# Fitting a nanobody to a PqqD family protein

The site on this target, a PqqD family protein from Alphaproteobacteria, posed a mixed chemical problem. It combined a strand with backbone groups available for hydrogen bonding, nonpolar helical surfaces and scattered acidic side chains. A binder had to cover the greasy parts without stranding the charges away from water.

Target sequence: MIFPPETVFTRSPDPLTTEIDGDVVMMDLASSAYFNLDSIGAAIWARLETPTRFEDLCGELHARYDAPLDIIRRDVAALLADMLTHGLVRKEAT

Starting nanobody (VHH): QVQLQESGGGLVQPGGSLRLSCAASGTGANTYNMGWYRQAPGKERELVASIIGAFATIYAESVEGRFTISRDNVKNTLYLQMNSLKPEDTAMYYCRDRDTDSWGQGTQVTVSS

Predicted starting complex, target first:
């Protein structure tokens, strides 16, 4: 359910994205599904332009947002798992 | 064990609206990673909309712009607002808790003139 802290994620090369009022909308062409990322989700997406360790991503969010770290880890892991399933992000070898 | 109960289905004319509710109860119930799925007669169950933590929502292309998923974390209740309903939206609608892989019994939505 939660990734090892050292797991490195990055954006896949060519997802279809657009920005609407600070939110990011992404489309998975294979499943014909739309992801609507709010401002926090959009910040995660922006951060993954560069390969980023799971623990570093969660720590940066914890420093910026007033939420418990365990909730951040759970919710970030859920988002990344769905993004992996839809090919929007990829894991890199460590 | 999480238990899920859907409500709000019914018969509605094309262009109409319905609001579905899914009440989650039991130990560990929450609405952070829940979604709505539907199954029309003779078809596979398909994703309609899902919430992913506090970060994102997913919608099937066929409902995007017409349906809105939302939640009330205090009541542990998931909602689906369905506007501009079409005959092809006719299906049994199911609530799912993705963390526990729990499903509700479903609520029928029928769109017919």
């Amino acid at each position: 359910m939660i990734f090892p802290p050292e797991t490195v994620f990055t954006r896949s090369p060519d997802p279809l994205t657009t920005e609407i009022d600070g939110d990011v909308v992404m489309m998975d062409l294979a499943s014909s599904a739309y992801f609507n990322l709010d401002s926090i989700g959009a910040a995660i997406w922006a951060r993954l332009e560069t390969p980023t360790r799971f623990e570093d991503l969660c720590g940066e969010l914890h420093a910026r947002y007033d939420a418990p770290l365990d909730i951040i880890r759970r919710d970030v892991a859920a988002l990344l798992a769905d993004m992996l399933t839809h090919g929007l992000v990829r894991k890199e070898a460590t | 064990q999480v238990q899920l109960q859907e409500s709000g289905g019914g018969l509605v004319q094309p262009g109409g609206s319905l609001r579905l509710s899914c009440a989650a109860s039991g130990t560990g119930a929450n609405t952070y990673n829940m979604g709505w799925y539907r199954q029309a007669p003779g078809k596979e169950r398909e994703l309609v909309a899902s919430i992913i933590g506090a970060f994102a929502t997913i919608y099937a292309e066929s409902v995007e712009g017409r349906f809105t998923i939302s939640r009330d974390n205090v009541k542990n209740t998931l909602y689906l607002q369905m506007n501009s309903l079409k005959p092809e939206d006719t299906a049994m609608y199911y609530c799912r808790d993705r963390d526990t892989d729990s499903w509700g019994q479903g609520t029928q939505v029928t769109v017919s003139s």

All structures were modeled, and every gain, loss or tie was likewise a computational estimate. Residues are numbered sequentially along each chain, not by an antibody scheme.

In the starting model, binder F55, T57 and Y59 in CDR2 and framework E61 formed backbone hydrogen bonds with target D38, N36, Y34 and S32, respectively. Each step was compared with the baseline, the best design up to that point.

## Step 1: Y32F

The modeled complex suggested that Y32F, in CDR1, left binding about unchanged. Tyrosine had only grazed target R74 and D75, while phenylalanine rested against R74. The hydroxyl apparently mattered little here, and the baseline stayed.

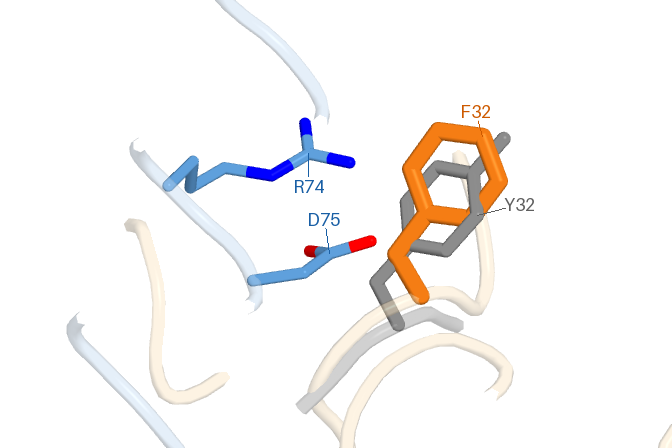
Binder Y32F beside target R74 and D75, with the old side chain gray, the new one orange and target residues blue. Throughout, dashed lines are the polar contacts of just the one model drawn; some don't hold up in repeat predictions, and the text doesn't count them.

## Step 2: Y32D and F55K

With Y32D and F55K, predicted affinity fell, and the binder could not be placed reliably. Binder F55 had nestled among target I40, I44, D75, V76 and L79, a largely nonpolar pocket. Burying lysine there would be costly, and aspartate at binder position 32 might repel target D75. Either could explain the loss, and neither was kept.

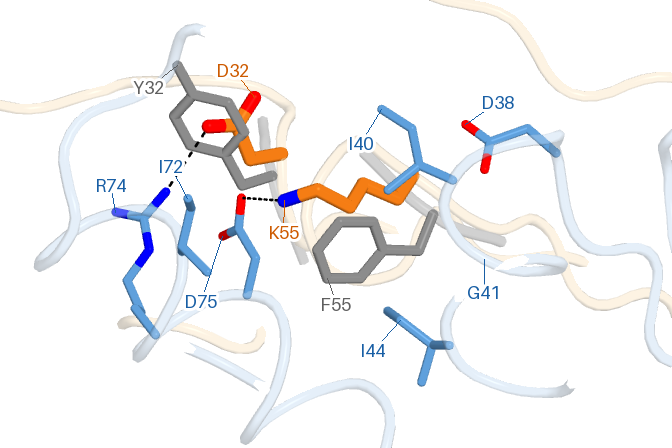
Binder F55K and Y32D with target I40, I44, R74 and D75.

## Step 3: I58R

As for I58R, in CDR2, the binder was predicted to bind far better. Isoleucine had lain against target F35 and D82, offering the carboxylate no polar partner. Arginine retained the F35 contact, reached target A33 and H86, formed a salt bridge with D82 and hydrogen-bonded to H86.

Neighbors shifted too: binder A54 met target D75, binder F55 met target G41, binder A56 traded target L37 for F35, and binder I52 left target A78. Arginine probably suited the spot because its hydrocarbon stem could cover a ring while its charged tip satisfied an acid. This design became the baseline.

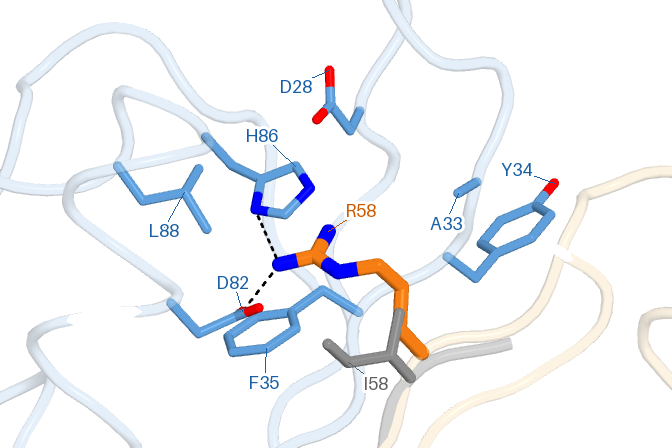
Binder I58R among target D28, A33, F35, D82 and H86.

## Step 4: F55Y

After F55Y, the modeled interface was plausibly more stable. Both rings touched target I40, G41, I44, D75, V76 and L79, and the backbone bond to target D38 persisted. The hydroxyl made no identified hydrogen bond, so the contacts left the gain unexplained. Y55 was carried forward.

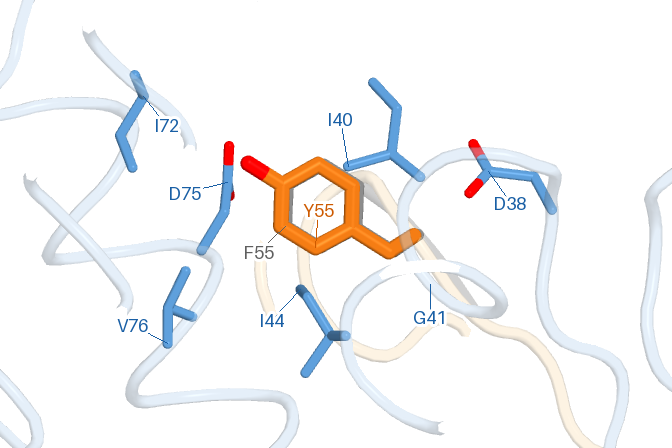
Binder F55Y with target D38, I40, I44, D75 and V76.

## Step 5: D99V

The model suggested that D99V, in CDR3, loosened binding. Neither side chain touched the target consistently, so any effect was presumably indirect, perhaps through loop shape. D99 stayed.

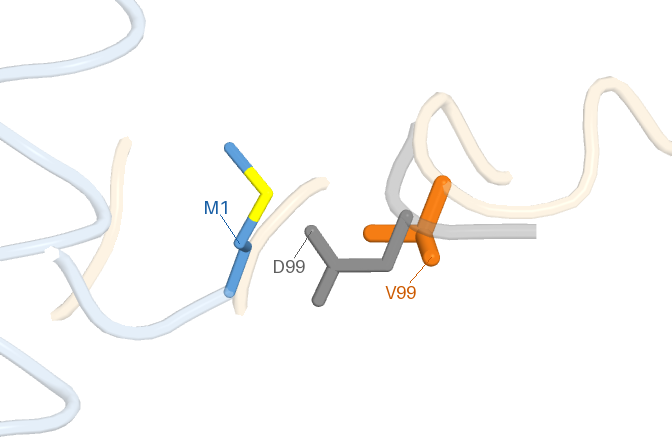
Binder D99V with target M1.

## Step 6: R58Y

The R58Y variant had far lower predicted affinity and no dependable docking position. In the baseline, binder R58 bridged to target D28 as well as D82. Tyrosine could supply a hydrogen bond but no positive charge, a likely reason for the loss. Arginine was retained.

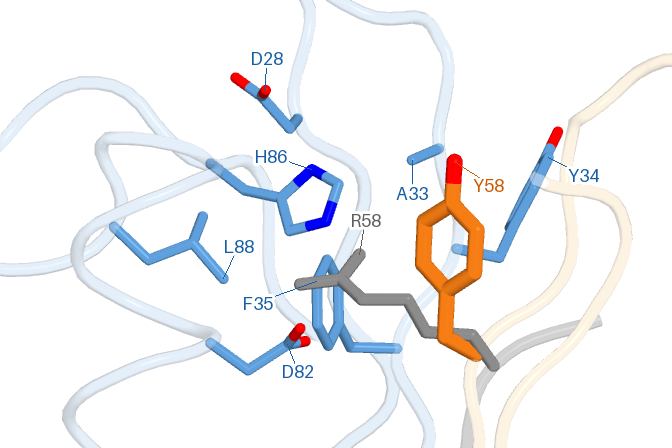
Binder R58Y near target D28, F35, D82 and H86.

## Step 7: R58H

With R58H, the binder was expected to bind far worse, and its placement became uncertain. Histidine is shorter than arginine and mostly uncharged at neutral pH, so it probably could not engage target D28 and D82 together. The baseline held.

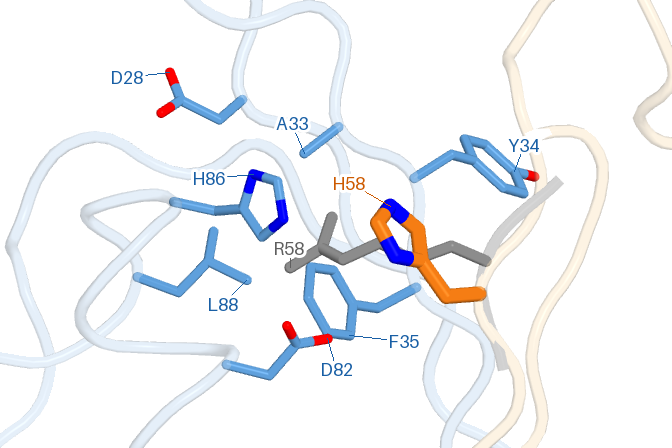
Binder R58H near target D28, D82 and H86.

## Step 8: T57S

The computed interface after T57S, in CDR2, was plausibly less stable. The backbone bond to target N36 survived, and binder Y59 gained contact with that residue. However, binder I52 lost touch with target F35, and binder R98 lost its salt bridge to target D82. Threonine's branched side chain favors extended backbones and may have steadied this segment, so it stayed.

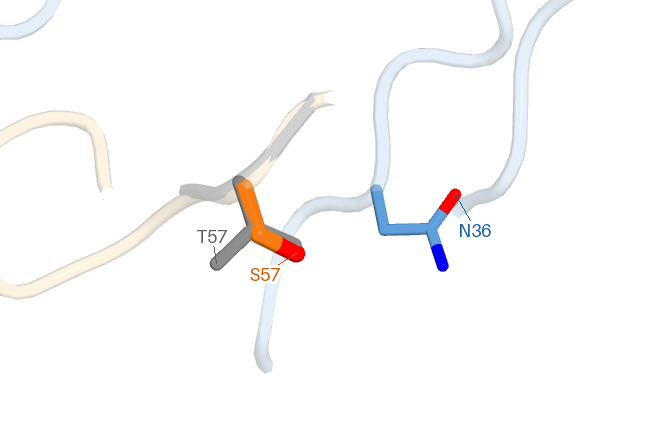
Binder T57S beside target N36.

## Step 9: Y59L

Modeling suggested that Y59L, in CDR2, tightened binding. Leucine, like tyrosine, held the backbone hydrogen bond to target Y34 and added nothing else. The ring was evidently dispensable, although the contacts did not reveal why leucine did better. L59 entered the baseline.

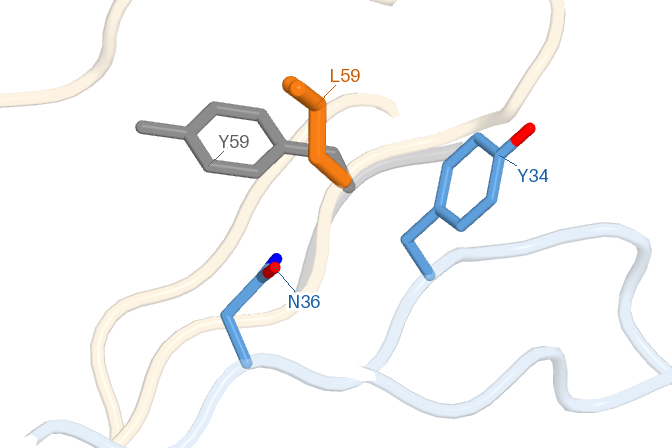
Binder Y59L beside target Y34 and N36.

## Step 10: A54V and Y55F

Predicted affinity decreased with A54V and Y55F, both in CDR2. Valine touched target D75 as alanine had, and phenylalanine preserved the pocket contacts, but binder I52 lost target F35. Reversing the favorable substitution of step 4 may have contributed; valine's own effect could not be separated. Both were dropped.

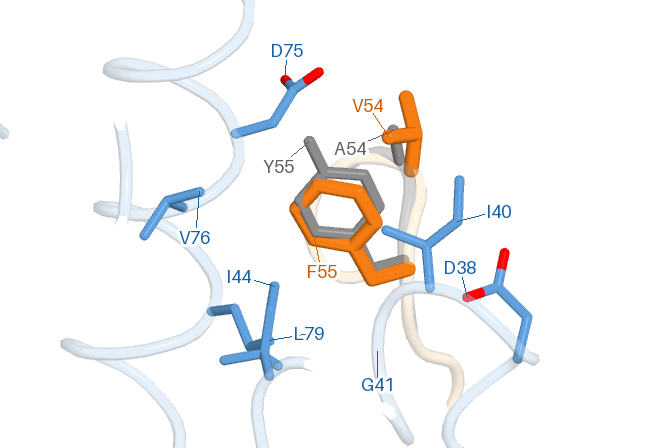
Binder A54V and Y55F with target I40, I44, D75 and L79.

## Step 11: Y55I and L59I

Given Y55I and L59I, the binder was predicted to bind worse. Both backbone bonds remained. Binder I55 touched target D38, I40, D75 and L79 but no longer reached G41, I44 or V76, while binder I59 added side-chain contact with target Y34.

Elsewhere, binder I52 gained target A78 and L79, binder A56 gained target L37, and binder A54 lost target D75. An underfilled pocket was a reasonable explanation, though the pairing prevented firm attribution. Neither substitution was kept.

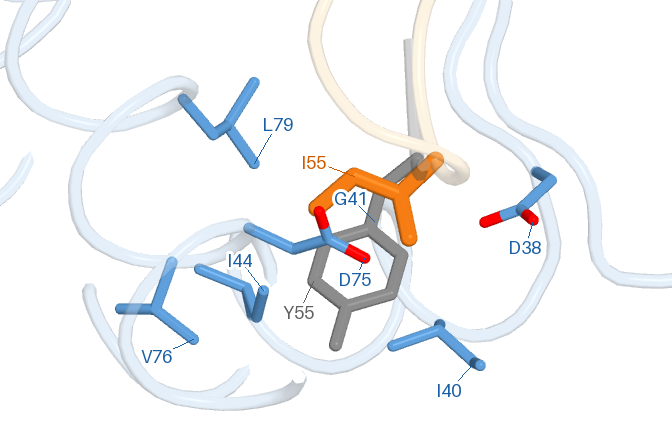
Binder Y55I with target I40, G41, I44, V76 and L79.

## Step 12: Y55F and A56I

After Y55F and A56I, the interface was predicted to be far less stable, and no trustworthy arrangement emerged. Binder A56, in CDR2, had sat against target F35, where a larger side chain might crowd the paired backbones. Phenylalanine at binder position 55 had docked in earlier designs, so suspicion fell on isoleucine, although it was never tested alone. The baseline stayed.

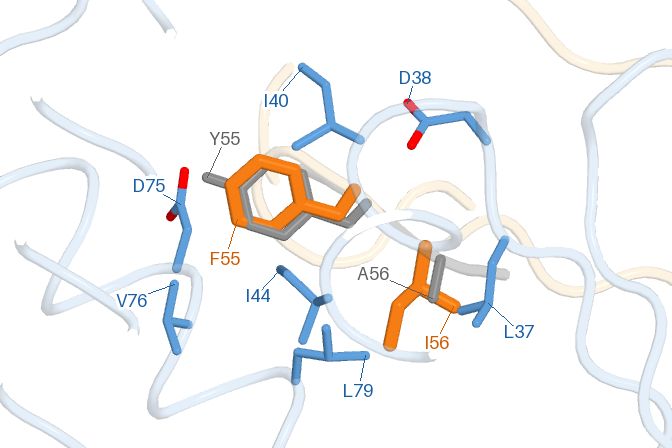
Binder Y55F and A56I near target L37, D38, I40 and L79.

## Step 13: R58H

On the baseline now carrying L59, the model suggested that R58H greatly loosened binding. As in step 7, the complex was poorly defined, consistent with losing arginine's salt bridges to target D28 and D82. R58 remained.

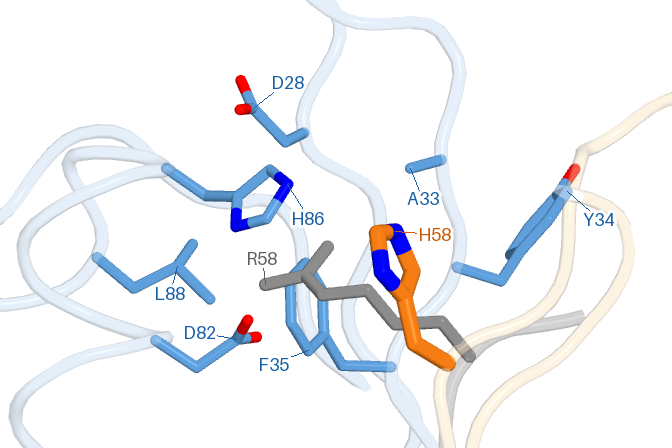
Binder R58H among target D28, F35, D82 and H86.

## Step 14: Y55R and R58F

The variant with Y55R and R58F had sharply reduced predicted affinity and no credible binding geometry. The pair put a charge at the largely nonpolar pocket and a nonpolar ring beside target D28 and D82. Both looked mismatched, but their costs could not be separated. Both were discarded.

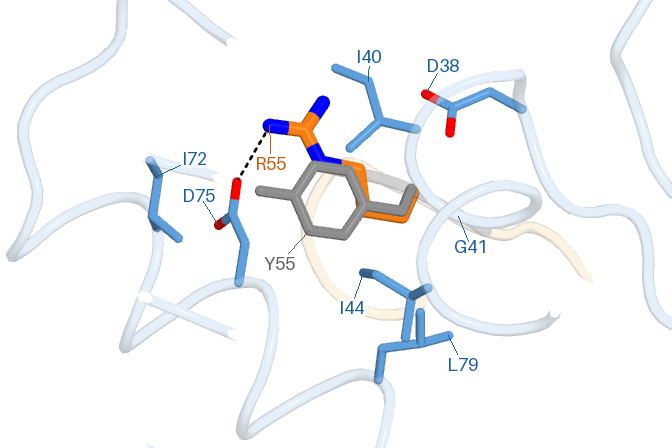
Binder Y55R with target D38, I40, I44 and D75.

## Step 15: T31V and R98G

As for T31V in CDR1 and R98G in CDR3, the binder ended up with better predicted binding. Binder position 31 had no persistent target contact before or after, and glycine gave up R98's salt bridge to target D82. With binder R58 already serving that acid, a second arginine may have been redundant. The contacts did not explain the gain, and neither substitution could be credited alone. Both joined the baseline.

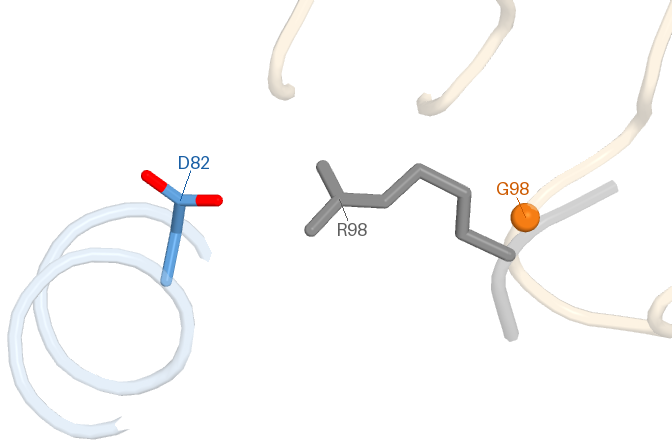
Binder R98G near target D82.

## Step 16: Y55F and R58Y

The modeled interface after Y55F and R58Y was plausibly much less stable, with the binder's position unresolved. R58Y alone had done similar damage in step 6, so losing the salt bridges to target D28 and D82 probably sufficed. The baseline was unchanged.

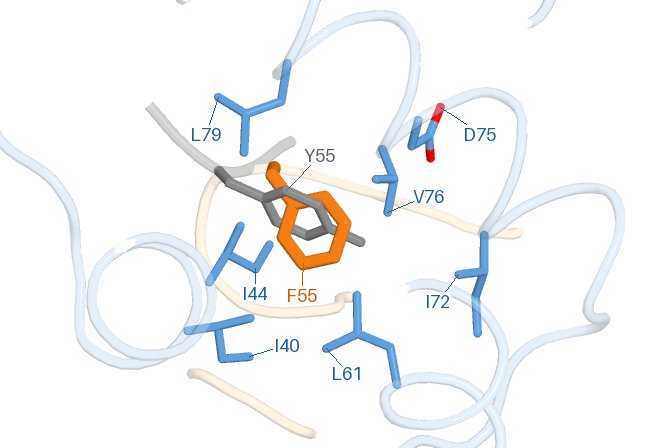
Binder Y55F with target I40, I44, V76 and L79.

## Step 17: R58L

Modeling suggested that R58L loosened binding greatly, leaving no convincing complex. Leucine might cover target F35 but could not replace arginine's polar bonds to target D28, D82 and H86. Why the similar isoleucine had docked in the starting design was unclear, though other positions had since changed. Arginine stayed.

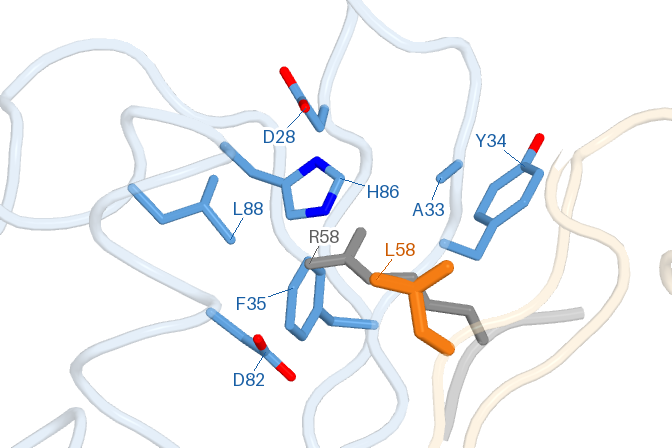
Binder R58L near target D28, F35, D82 and H86.

## Step 18: Y55G

With Y55G, predicted affinity dropped steeply, and the model could not settle on a placement. Glycine removed the ring that had lain among target I40, I44, V76 and L79. Its flexibility may also have unsettled the backbone bond to target D38. Tyrosine was retained.

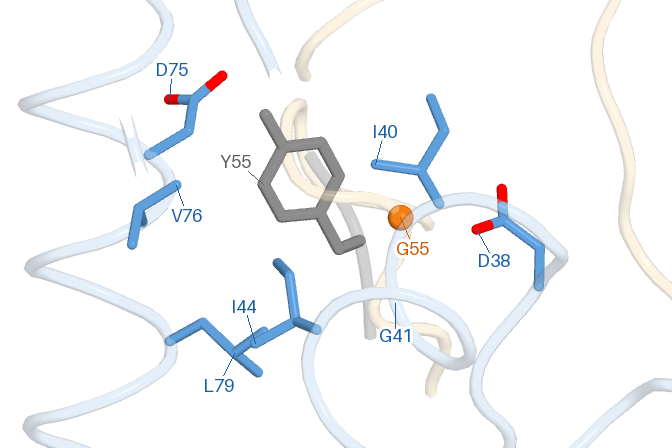
Binder Y55G with target D38, I40, I44, V76 and L79.

## The resulting design

The best design came from step 15 and carried T31V, F55Y, I58R, Y59L and R98G. It had a confidently modeled interface and was predicted to bind far better than the start.

Final sequence: QVQLQESGGGLVQPGGSLRLSCAASGTGANVYNMGWYRQAPGKERELVASIIGAYATRLAESVEGRFTISRDNVKNTLYLQMNSLKPEDTAMYYCRDGDTDSWGQGTQVTVSS

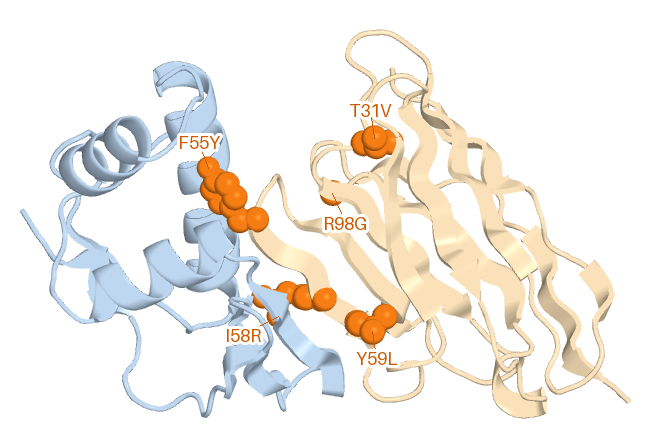
The whole final complex, with the target pale blue, the binder pale orange and side chains that differ from the start shown as orange spheres.

## What this target wants from a binder

The predictions favored an extended CDR2 segment paired with the target's backbone from S32 to D38, anchored by two side chains. Binder position 55 did best with an aromatic ring, tyrosine over phenylalanine, in the pocket around target I40, I44, V76 and L79. Binder position 58 did best with arginine, which covered target F35 and made polar bonds to D28, D82 and H86.

Around these anchors, the models preferred threonine at binder position 57, leucine at 59 and aspartate at 99. Less certainly, they favored small residues at 54 and 56, and V31 together with G98. In the final model, binder Y32 hydrogen-bonded to target D75, and framework E61 and E64 lay against target Y34.

The predictions argued against replacing binder R58 or removing the ring at 55. Paired substitutions also cautioned against a positive charge at 55 or extra bulk at 56.